Designing a minibinder against a DUF3284 protein

The target, a DUF3284 domain-containing protein from Dubosiella newyorkensis: MKTTIKLHMRAQELFKIMKDSLIQEVENANLKHFDPKQIGKGFSYTKKSKNRNVQVRIDAWKENQEYKATFTSGKDAIQITYLIREIDAQTIEVTYIHDVLNAPKLTQRWMEKKALKQAERMLKAVESSAIQR

The starting binder, 94 residues long: QSYLDYYERQPGFYAIVIVILKKAAKDPERSAVLRRIIEADSGKEDAEARLAEIQALLKRADDAALKKILRKLSSSVLSRLVSEYLDEQEKKKQ

Predicted starting complex, target first:
């Protein structure tokens, strides 16, 4: 399931925020010293989320254009995708795709609808933090 | 239990956490929100020592201090901070 929104920011600004957030997450997962150049397709790590271990694998990493990752914990899996398209010098279009894997179809759609709304909320908050700097 | 701890998987999650922590460093009301969430996660007795360490780091608020705070807070605390912040931002626009 997907949603598309417009943000008043540059593609490199959003992607830098995404990258810095990922670096922090990897550092918190007890990979205290890793080279950010390791980030890319096939990079993986495990983090704790609540009382579960979550394995994260990067499926696509295209500077200023695409971030795709799969999150797995036991039988549960989701894949998220961010596609960034420049509209003009100050405006981007972001498509967020949320795929819940290994769940009943009705549960899958409800979870995906909720996830789309939360992605929009987060992207709007990121836009606001970049503008109000 | 949710399959999805959604906010932790979003790009910009830690960027928003850093904004929240910087605001808590400057504003007693936002610092009180942080205290309440930490107390709810770990109980009041265990929370006091953690809160004292976090408050000392918040007074510095440099990049190293903020990273230490991030490592001291559980994923559930971080997710709650972000969730409440996003809710507050939506109310402010109404």
């Amino acid at each position: 399931m997907k949603t598309t929104i417009k943000l008043h920011m540059r593609a490199q600004e959003l992607f830098k925020i995404m990258k810095d957030s990922l670096i922090q997450e990897v550092e918190n997962a007890n990979l205290k010293h890793f080279d950010p150049k390791q980030i890319g397709k096939g990079f993986s790590y495990t983090k704790k989320s609540k009382n579960r271990n979550v394995q994260v694998r990067i499926d696509a990493w295209k500077e200023n254009q695409e971030y795709k990752a799969t999150f797995t914990s036991g039988k549960d899996a989701i894949q998220i995708t961010y596609l960034i398209r420049e509209i003009d010098a100050q405006t981007i279009e972001v498509t967020y795709i949320h795929d819940v894997l290994n769940a009943p179809k009705l549960t899958q759609r409800w979870m995906e609808k909720k996830a789309l709304k939360q992605a929009e909320r987060m992207l709007k908050a990121v836009e606001s933090s970049a503008i109000q700097r | 239990q949710s399959y999805l701890d959604y906010y932790e998987r979003q790009p910009g999650f830690y960027a928003i956490v850093i904004v929240i922590l910087k605001k808590a460093a400057k504003d007693p009301e936002r610092s009180a929100v942080l205290r309440r969430i930490i107390e709810a996660d770990s109980g009041k007795e265990d929370a006091e020592a953690r809160l004292a360490e976090i408050q000392a780091l918040l007074k510095r608020a440099d990049d190293a201090a903020l990273k230490k705070i991030l490592r001291k807070l559980s994923s559930s605390v971080l997710s709650r901070l972000v969730s409440e912040y996003l809710d507050e931002q939506e109310k402010k626009k109404q």

The site spans helices and strands of the target. The binder's N-terminal loop lies between target strand residues such as F71, I78 and Y82 and a target helix bearing Q118, R121 and M122. Binder helices 1 and 4 meet the target around S21 and Q24, while helix 5 faces target R121.

Every structure here is computed, and every verdict on binding is a prediction, not a measurement. Each step mutates the template, meaning the best design so far.

Step 1. Carrying Y3→R + R71→K, the binder forms a predicted interaction that roughly matches the template's. Binder Y3 only grazes the target, and the arginine lands near the like-charged target R121. At binder position 71, lysine gives up a hydrogen bond to the backbone of target E27 but escapes a close approach to target K32. Small gains and losses may cancel. The template stays.

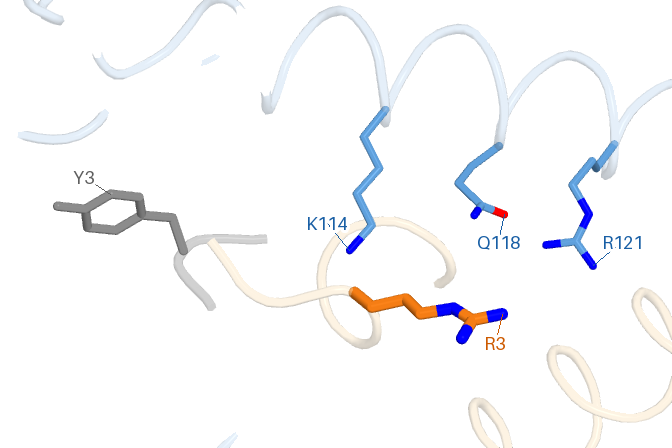
Y3→R near target K114, Q118 and R121, with the old binder laid onto the new pose; the old side chain is gray, the new one orange and target residues blue. Here and below, any dashes link polar atoms that lie close in one sampled model; the description keeps to bonds found in a majority of the models.

Step 2. The binder receives D5→E + V82→L, and the predicted outcome is little change. The longer acid loses the hydrogen bond to target S49, and binder Y7 loses one to target Q118. Leucine settles against target M122, which valine hardly reaches, perhaps compensating. Neither mutation is kept.

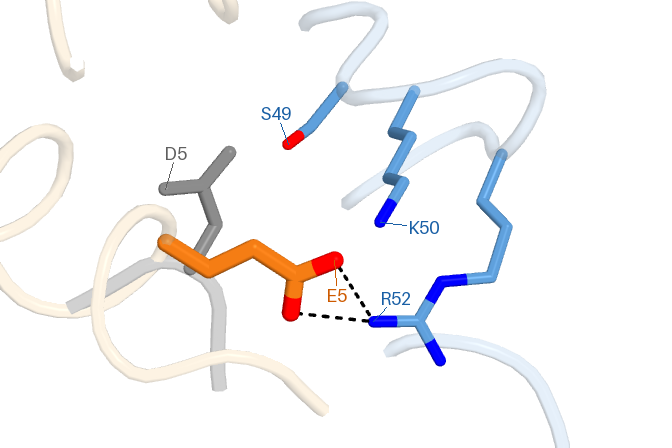
D5→E beside target S49, K50 and R52.

Step 3. Given Y14→R + L70→K, the binder is predicted to bind far worse. Binder Y14 lies along target S21, Q24 and E25, with hydrogen bonds to N28 and, through its backbone, S21. Arginine keeps only some of the packing, and binder F13 also loses its backbone bond to target S21. Lysine still rests on target Q24 as leucine does, so the visible damage centers on position 14, though either mutation could contribute.

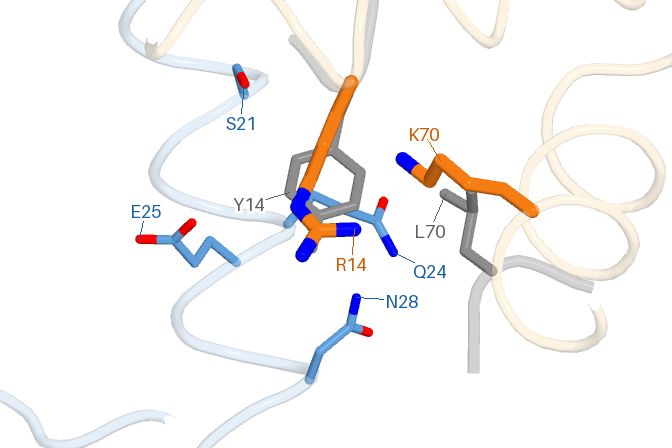
Y14→R + L70→K with target S21, Q24, E25 and N28.

Step 4. Against the target, the F13→Y + L86→D variant is predicted to perform far worse than the template. No reliable bound arrangement emerges, so there are no new contacts to read. In the template, binder L86 leans on target R121. Aspartate might seem a natural partner for arginine, but it removes a greasy surface and may be costly to bury. The tyrosine could share the blame.

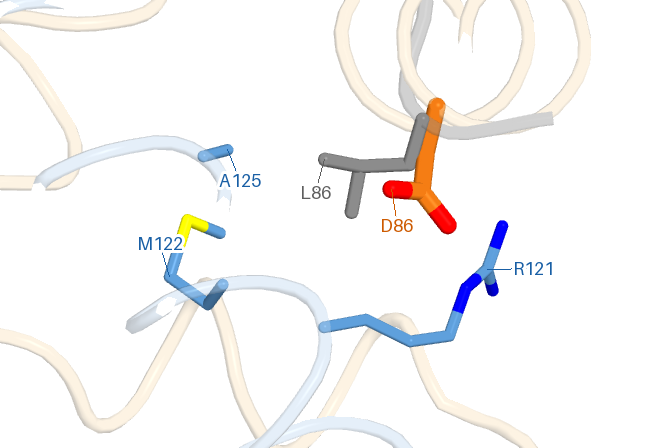
L86→D near target R121, M122 and A125, with the variant laid onto the earlier design's pose.

Step 5. With F13→Y + I16→T, the modelled interaction is weaker than the template's. Binder I16 covers a nonpolar patch made of target M122, A125 and V126, whereas the smaller, more polar threonine holds only M122. Position 13 loses its backbone bond to target S21. A new bond from binder Y6 to the backbone of target M111 apparently cannot make up for these losses.

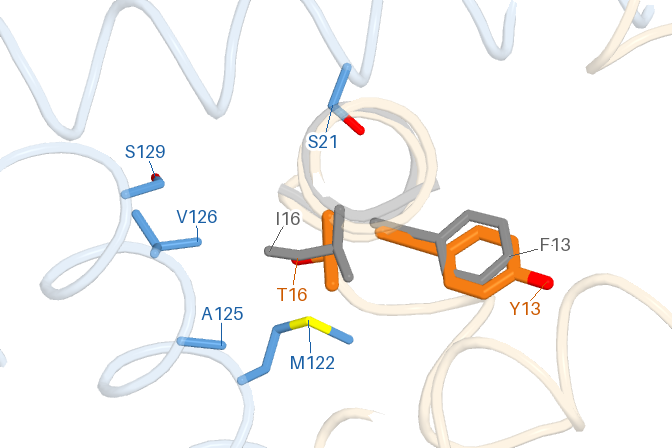
F13→Y + I16→T with target S21, M122, A125, V126 and S129.

Step 6. The next change is Y6→E + R9→N, and predicted binding improves. Glutamate trades the tyrosine's contacts around target H98, A115 and A119 for a salt bridge with target K50. Asparagine keeps the arginine's packing on target F71, loses I78 and hydrogen-bonds to K47. Binder L4 now lies against target D76 and A77. Shedding positive charge near target lysines may help, as may the reseated loop. Both mutations enter the template.

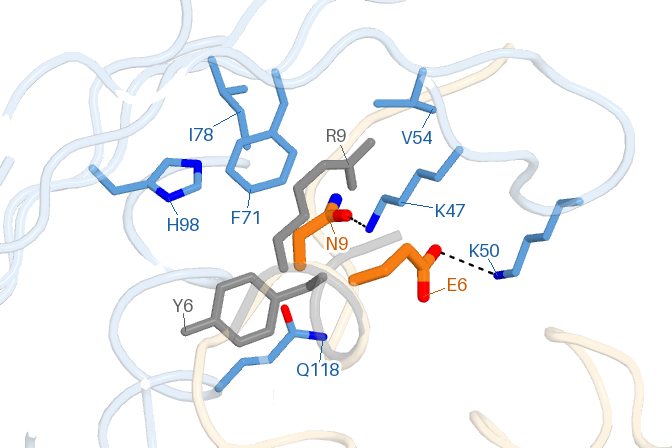
Y6→E + R9→N with target K47, K50, V54, F71, I78, H98 and Q118.

Step 7. If the binder takes V19→T + R71→K + V82→I, it is expected to bind worse. Positions 19 and 71 merely brush target S129 and N28, before and after, and isoleucine actually adds packing on target M122. The contacts do not explain this decline.

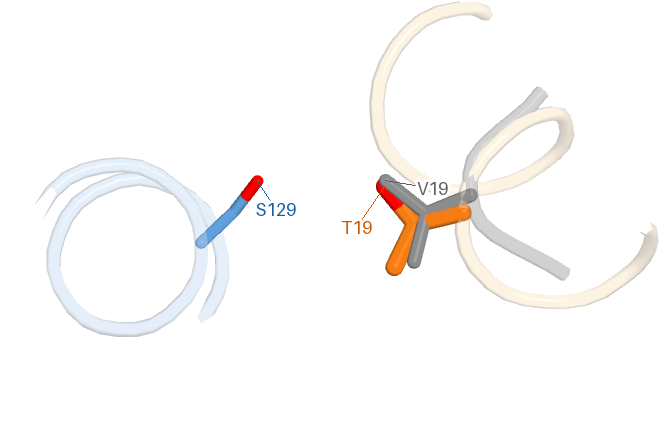
V19→T beside target S129.

Step 8. The Y14→R + R71→K + K93→F variant is predicted to perform worse than the template. Arginine at 14 again forfeits the hydrogen bonds to target S21 and N28, and binder F13 and L70 lose their holds on target S21 and Q24. The new lysine touches target N28, while position 93 has no lasting contact either way. The echo of step 3 suggests that the flat tyrosine ring seats this whole region.

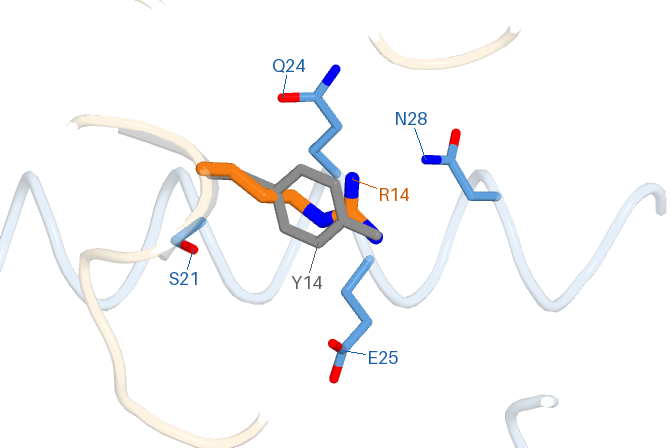
Y14→R with target S21, Q24, E25 and N28.

Step 9. Carrying L86→K + E90→K, the binder has a far weaker predicted interaction, and no dependable bound pose is found. In the template both residues lie against target R121, and E90 forms a salt bridge with it. Lysines here would replace an attraction with repulsion and put charge where leucine packs, a plausible cause of the collapse.

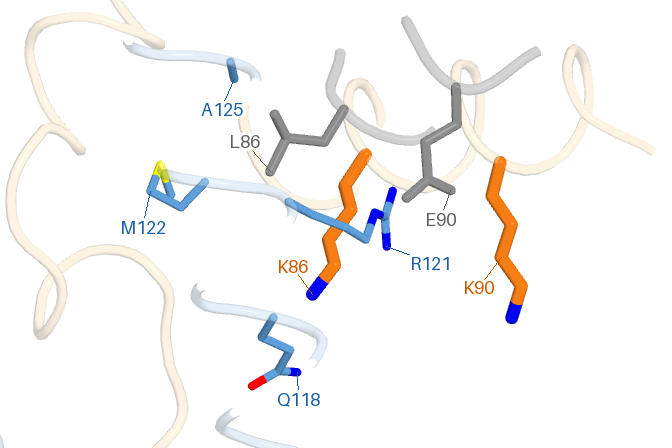
L86→K + E90→K near target Q118, R121, M122 and A125.

Step 10. The binder is changed by E8→K + L86→I, with essentially no effect on predicted binding. Position 8 loses its hydrogen bonds to target K47 and S49, and binder E6 loses its salt bridge to target K50. Isoleucine, however, extends the packing at 86 from target R121 to M122 and A125. Nonpolar contact may be offsetting the polar losses. The template stays.

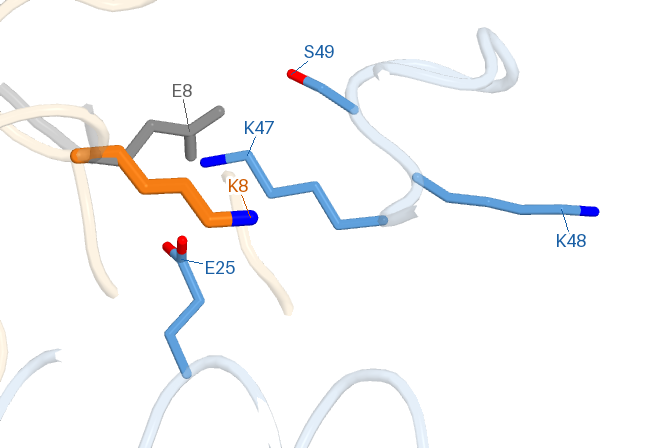
E8→K with target E25, K47, K48 and S49.

Step 11. Given F13→L + D87→N, the binder is expected to bind worse. Binder F13 packs against target M122 and bonds through its backbone to S21, while leucine only skims both. Asparagine reduces the salt bridge with target R121 to a hydrogen bond, and the bridge from binder E6 to target K50 disappears. Any of these losses could matter.

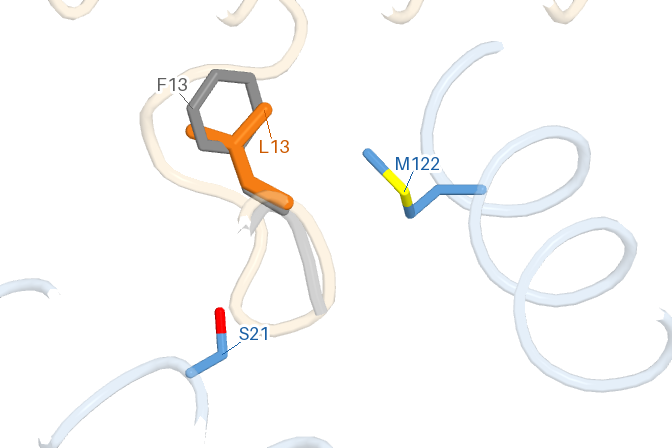
F13→L beside target S21 and M122.

Step 12. Against the target, L4→F + Q10→H + G12→L is predicted to outperform the template. Glycine has no side chain to offer, but leucine reaches into a hydrophobic pocket of target M18, Y82, M122, L123 and V126. Phenylalanine keeps the old contacts with target V54, F71, T72, D76, A77 and I78 and adds S73. Histidine preserves glutamine's hydrogen bond to target Y82 and packs on Y96 instead of bonding to it. Filling the pocket looks like the main gain, although it is never tested alone. All three mutations are carried forward.

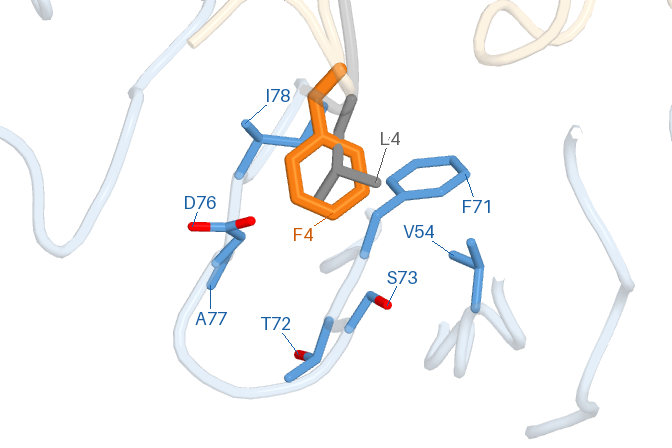
L4→F with target V54, F71, T72, S73, D76, A77 and I78.

Step 13. With F13→T + L86→I, the modelled interaction about equals the template's. Threonine gives up packing on target M122 but restores the backbone bond to S21, so a ring at 13 seems dispensable in this setting. Isoleucine loses a backbone bond to target R121 yet covers R121 and M122 as leucine does. As in step 10, a branched nonpolar residue appears acceptable at 86. Neither mutation is kept.

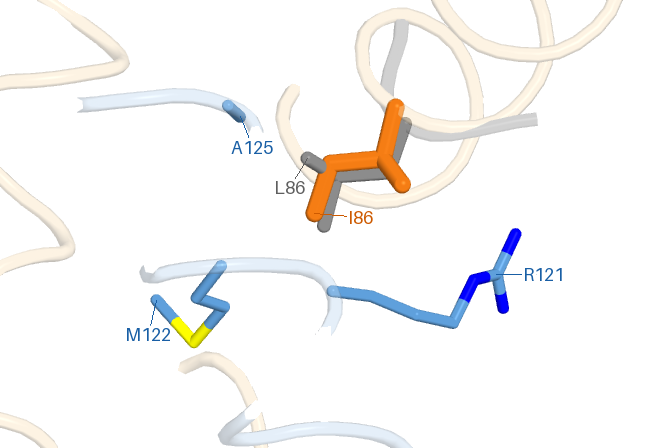
L86→I with target R121, M122 and A125.

Step 14. Next comes Y7→R + N9→W, and predicted binding declines. Binder Y7 lies on target Q118 and M122 and hydrogen-bonds to R121, but arginine leaves that helix. Tryptophan exchanges the bond to target K47 for broad contact with F71, I78, H98 and A115. Meanwhile binder H10, P11 and L12 each lose a packing partner, so its bulk may be displacing the loop.

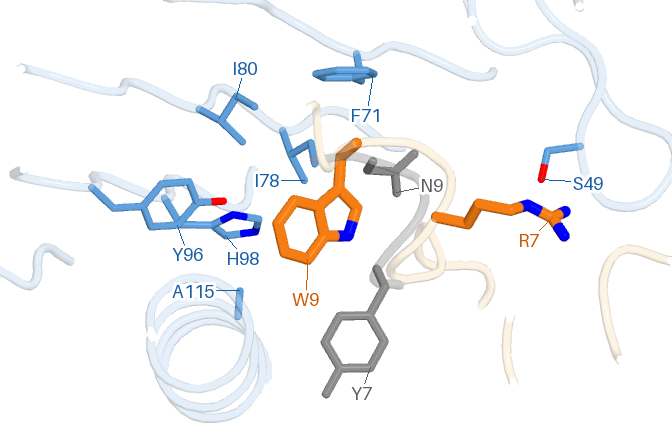
Y7→R + N9→W with target S49, F71, I78, I80, Y96, H98 and A115.

Step 15. If given H10→I + I16→V, the binder is predicted to bind worse. Isoleucine cannot replace histidine's hydrogen bond to target Y82, and it also loses Y96 and A119, touching Q118 and M122. Valine keeps target M122 and swaps V126 for A125. Binder P11 loses target M18 as well. The target's tyrosine hydroxyl probably wants a polar partner, though the shorter residue at 16 may also cost something.

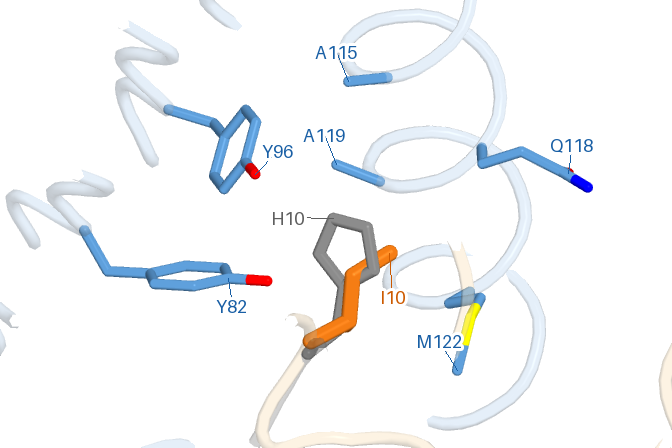
H10→I with target Y82, Y96, A115, Q118, A119 and M122.

Step 16. The Y7→Q + F13→L + L70→F variant is predicted to fall short of the template. Glutamine retains target Q118 but loses M122 and the bond to R121, and leucine at 13 again scarcely reaches M122. Phenylalanine at 70 sits on target Q24 just as leucine does. Thinner cover over the target methionine is a reasonable explanation.

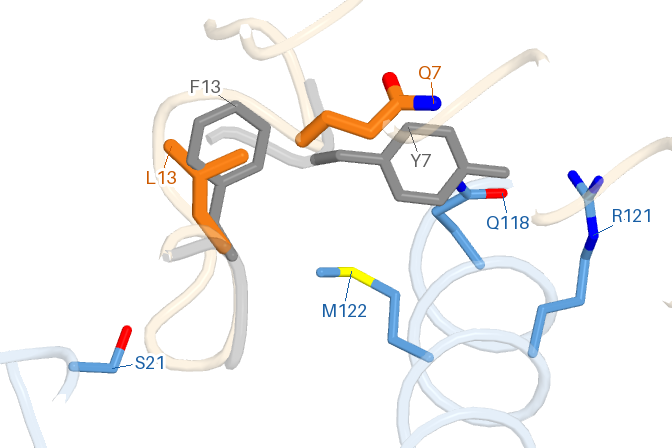
Y7→Q + F13→L with target S21, Q118, R121 and M122.

Step 17. Carrying H10→L + I16→Y + K67→R, the binder forms a far weaker predicted interaction. Leucine keeps only target M122, losing the Y82 bond as isoleucine does in step 15. Tyrosine, despite its size, trades target V126 for A125. Arginine drops the lysine's salt bridge to target E27, and binder Y7, A15 and L86 lose contacts too. The damage is too widespread to assign to one mutation.

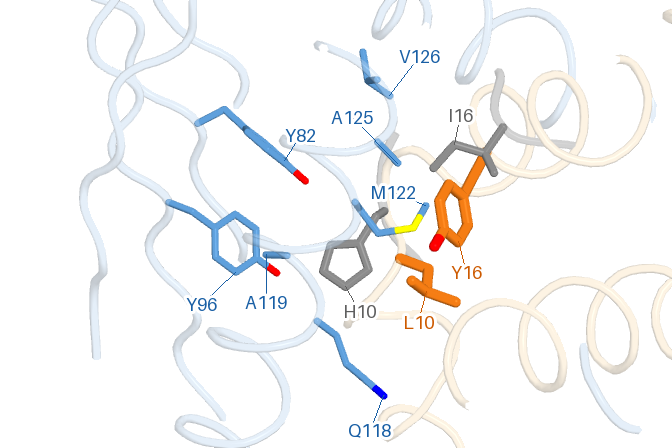
H10→L + I16→Y with target Y82, Y96, Q118, A119, M122, A125 and V126.

Step 18. The binder receives Q1→R + L70→M, and predicted binding is about unchanged. Binder Q1 hardly meets the target, and arginine finds no stable partner. Methionine takes over leucine's place on target Q24. Binder Y14, A15 and K93 each lose a contact at little apparent cost. The template stays.

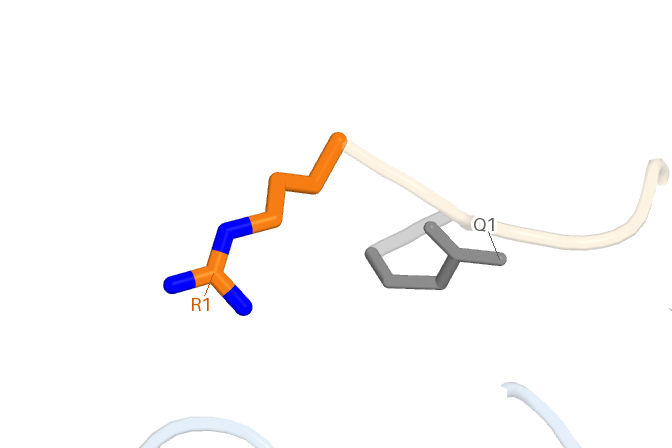
Q1→R, with the old binder laid onto the new pose and no target residue close enough to draw.

Step 19. Given Y7→F + N9→L, the binder is expected to bind better. Phenylalanine keeps the ring on target Q118 and M122 without the hydrogen bond to R121. Leucine gives up the bond to target K47 and packs on both F71 and I78, without the disturbance at binder H10 and P11 seen in step 14. Well-fitted nonpolar surface seems to outweigh these hydrogen bonds. Both mutations are kept.

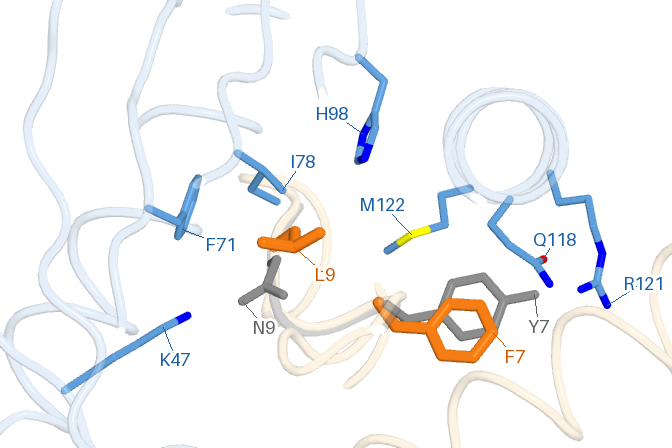
Y7→F + N9→L with target K47, F71, I78, H98, Q118, R121 and M122.

The design from step 19 is the best overall, with a confidently modelled interface and far better predicted binding than the start. Its net mutations are L4→F + Y6→E + Y7→F + R9→L + Q10→H + G12→L, all in the N-terminal loop.

The final sequence: QSYFDEFELHPLFYAIVIVILKKAAKDPERSAVLRRIIEADSGKEDAEARLAEIQALLKRADDAALKKILRKLSSSVLSRLVSEYLDEQEKKKQ

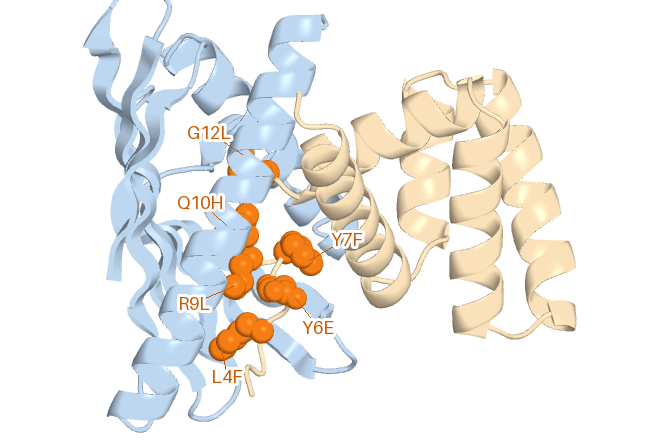
The final complex, with the target pale blue, the binder pale orange and side chains that differ from the start as orange spheres.

What does this target want? Mutations always come in groups here, so each preference is an inference. The predictions favor a binder loop with snug hydrophobic side chains: phenylalanine at 4 and leucine at 9 on the strands around target F71 and I78, an aromatic ring at 7 on target Q118 and M122, and leucine at 12 beside target M122, L123 and V126. They favor glutamate at 6, and a hydrogen-bonding residue such as histidine at 10 for target Y82.

On the binder's helices, they favor tyrosine at 14 along target S21 to N28, and isoleucine at 16 on target M122 and V126. Target R121 is best met by leucine or isoleucine at 86, with acids at 87 and 90.

The predictions disfavor variants with charge at binder position 86, lysine at 90, arginine at 14, aliphatic residues at 10 or no ring at 7. Binder positions 1 and 3 appear more forgiving.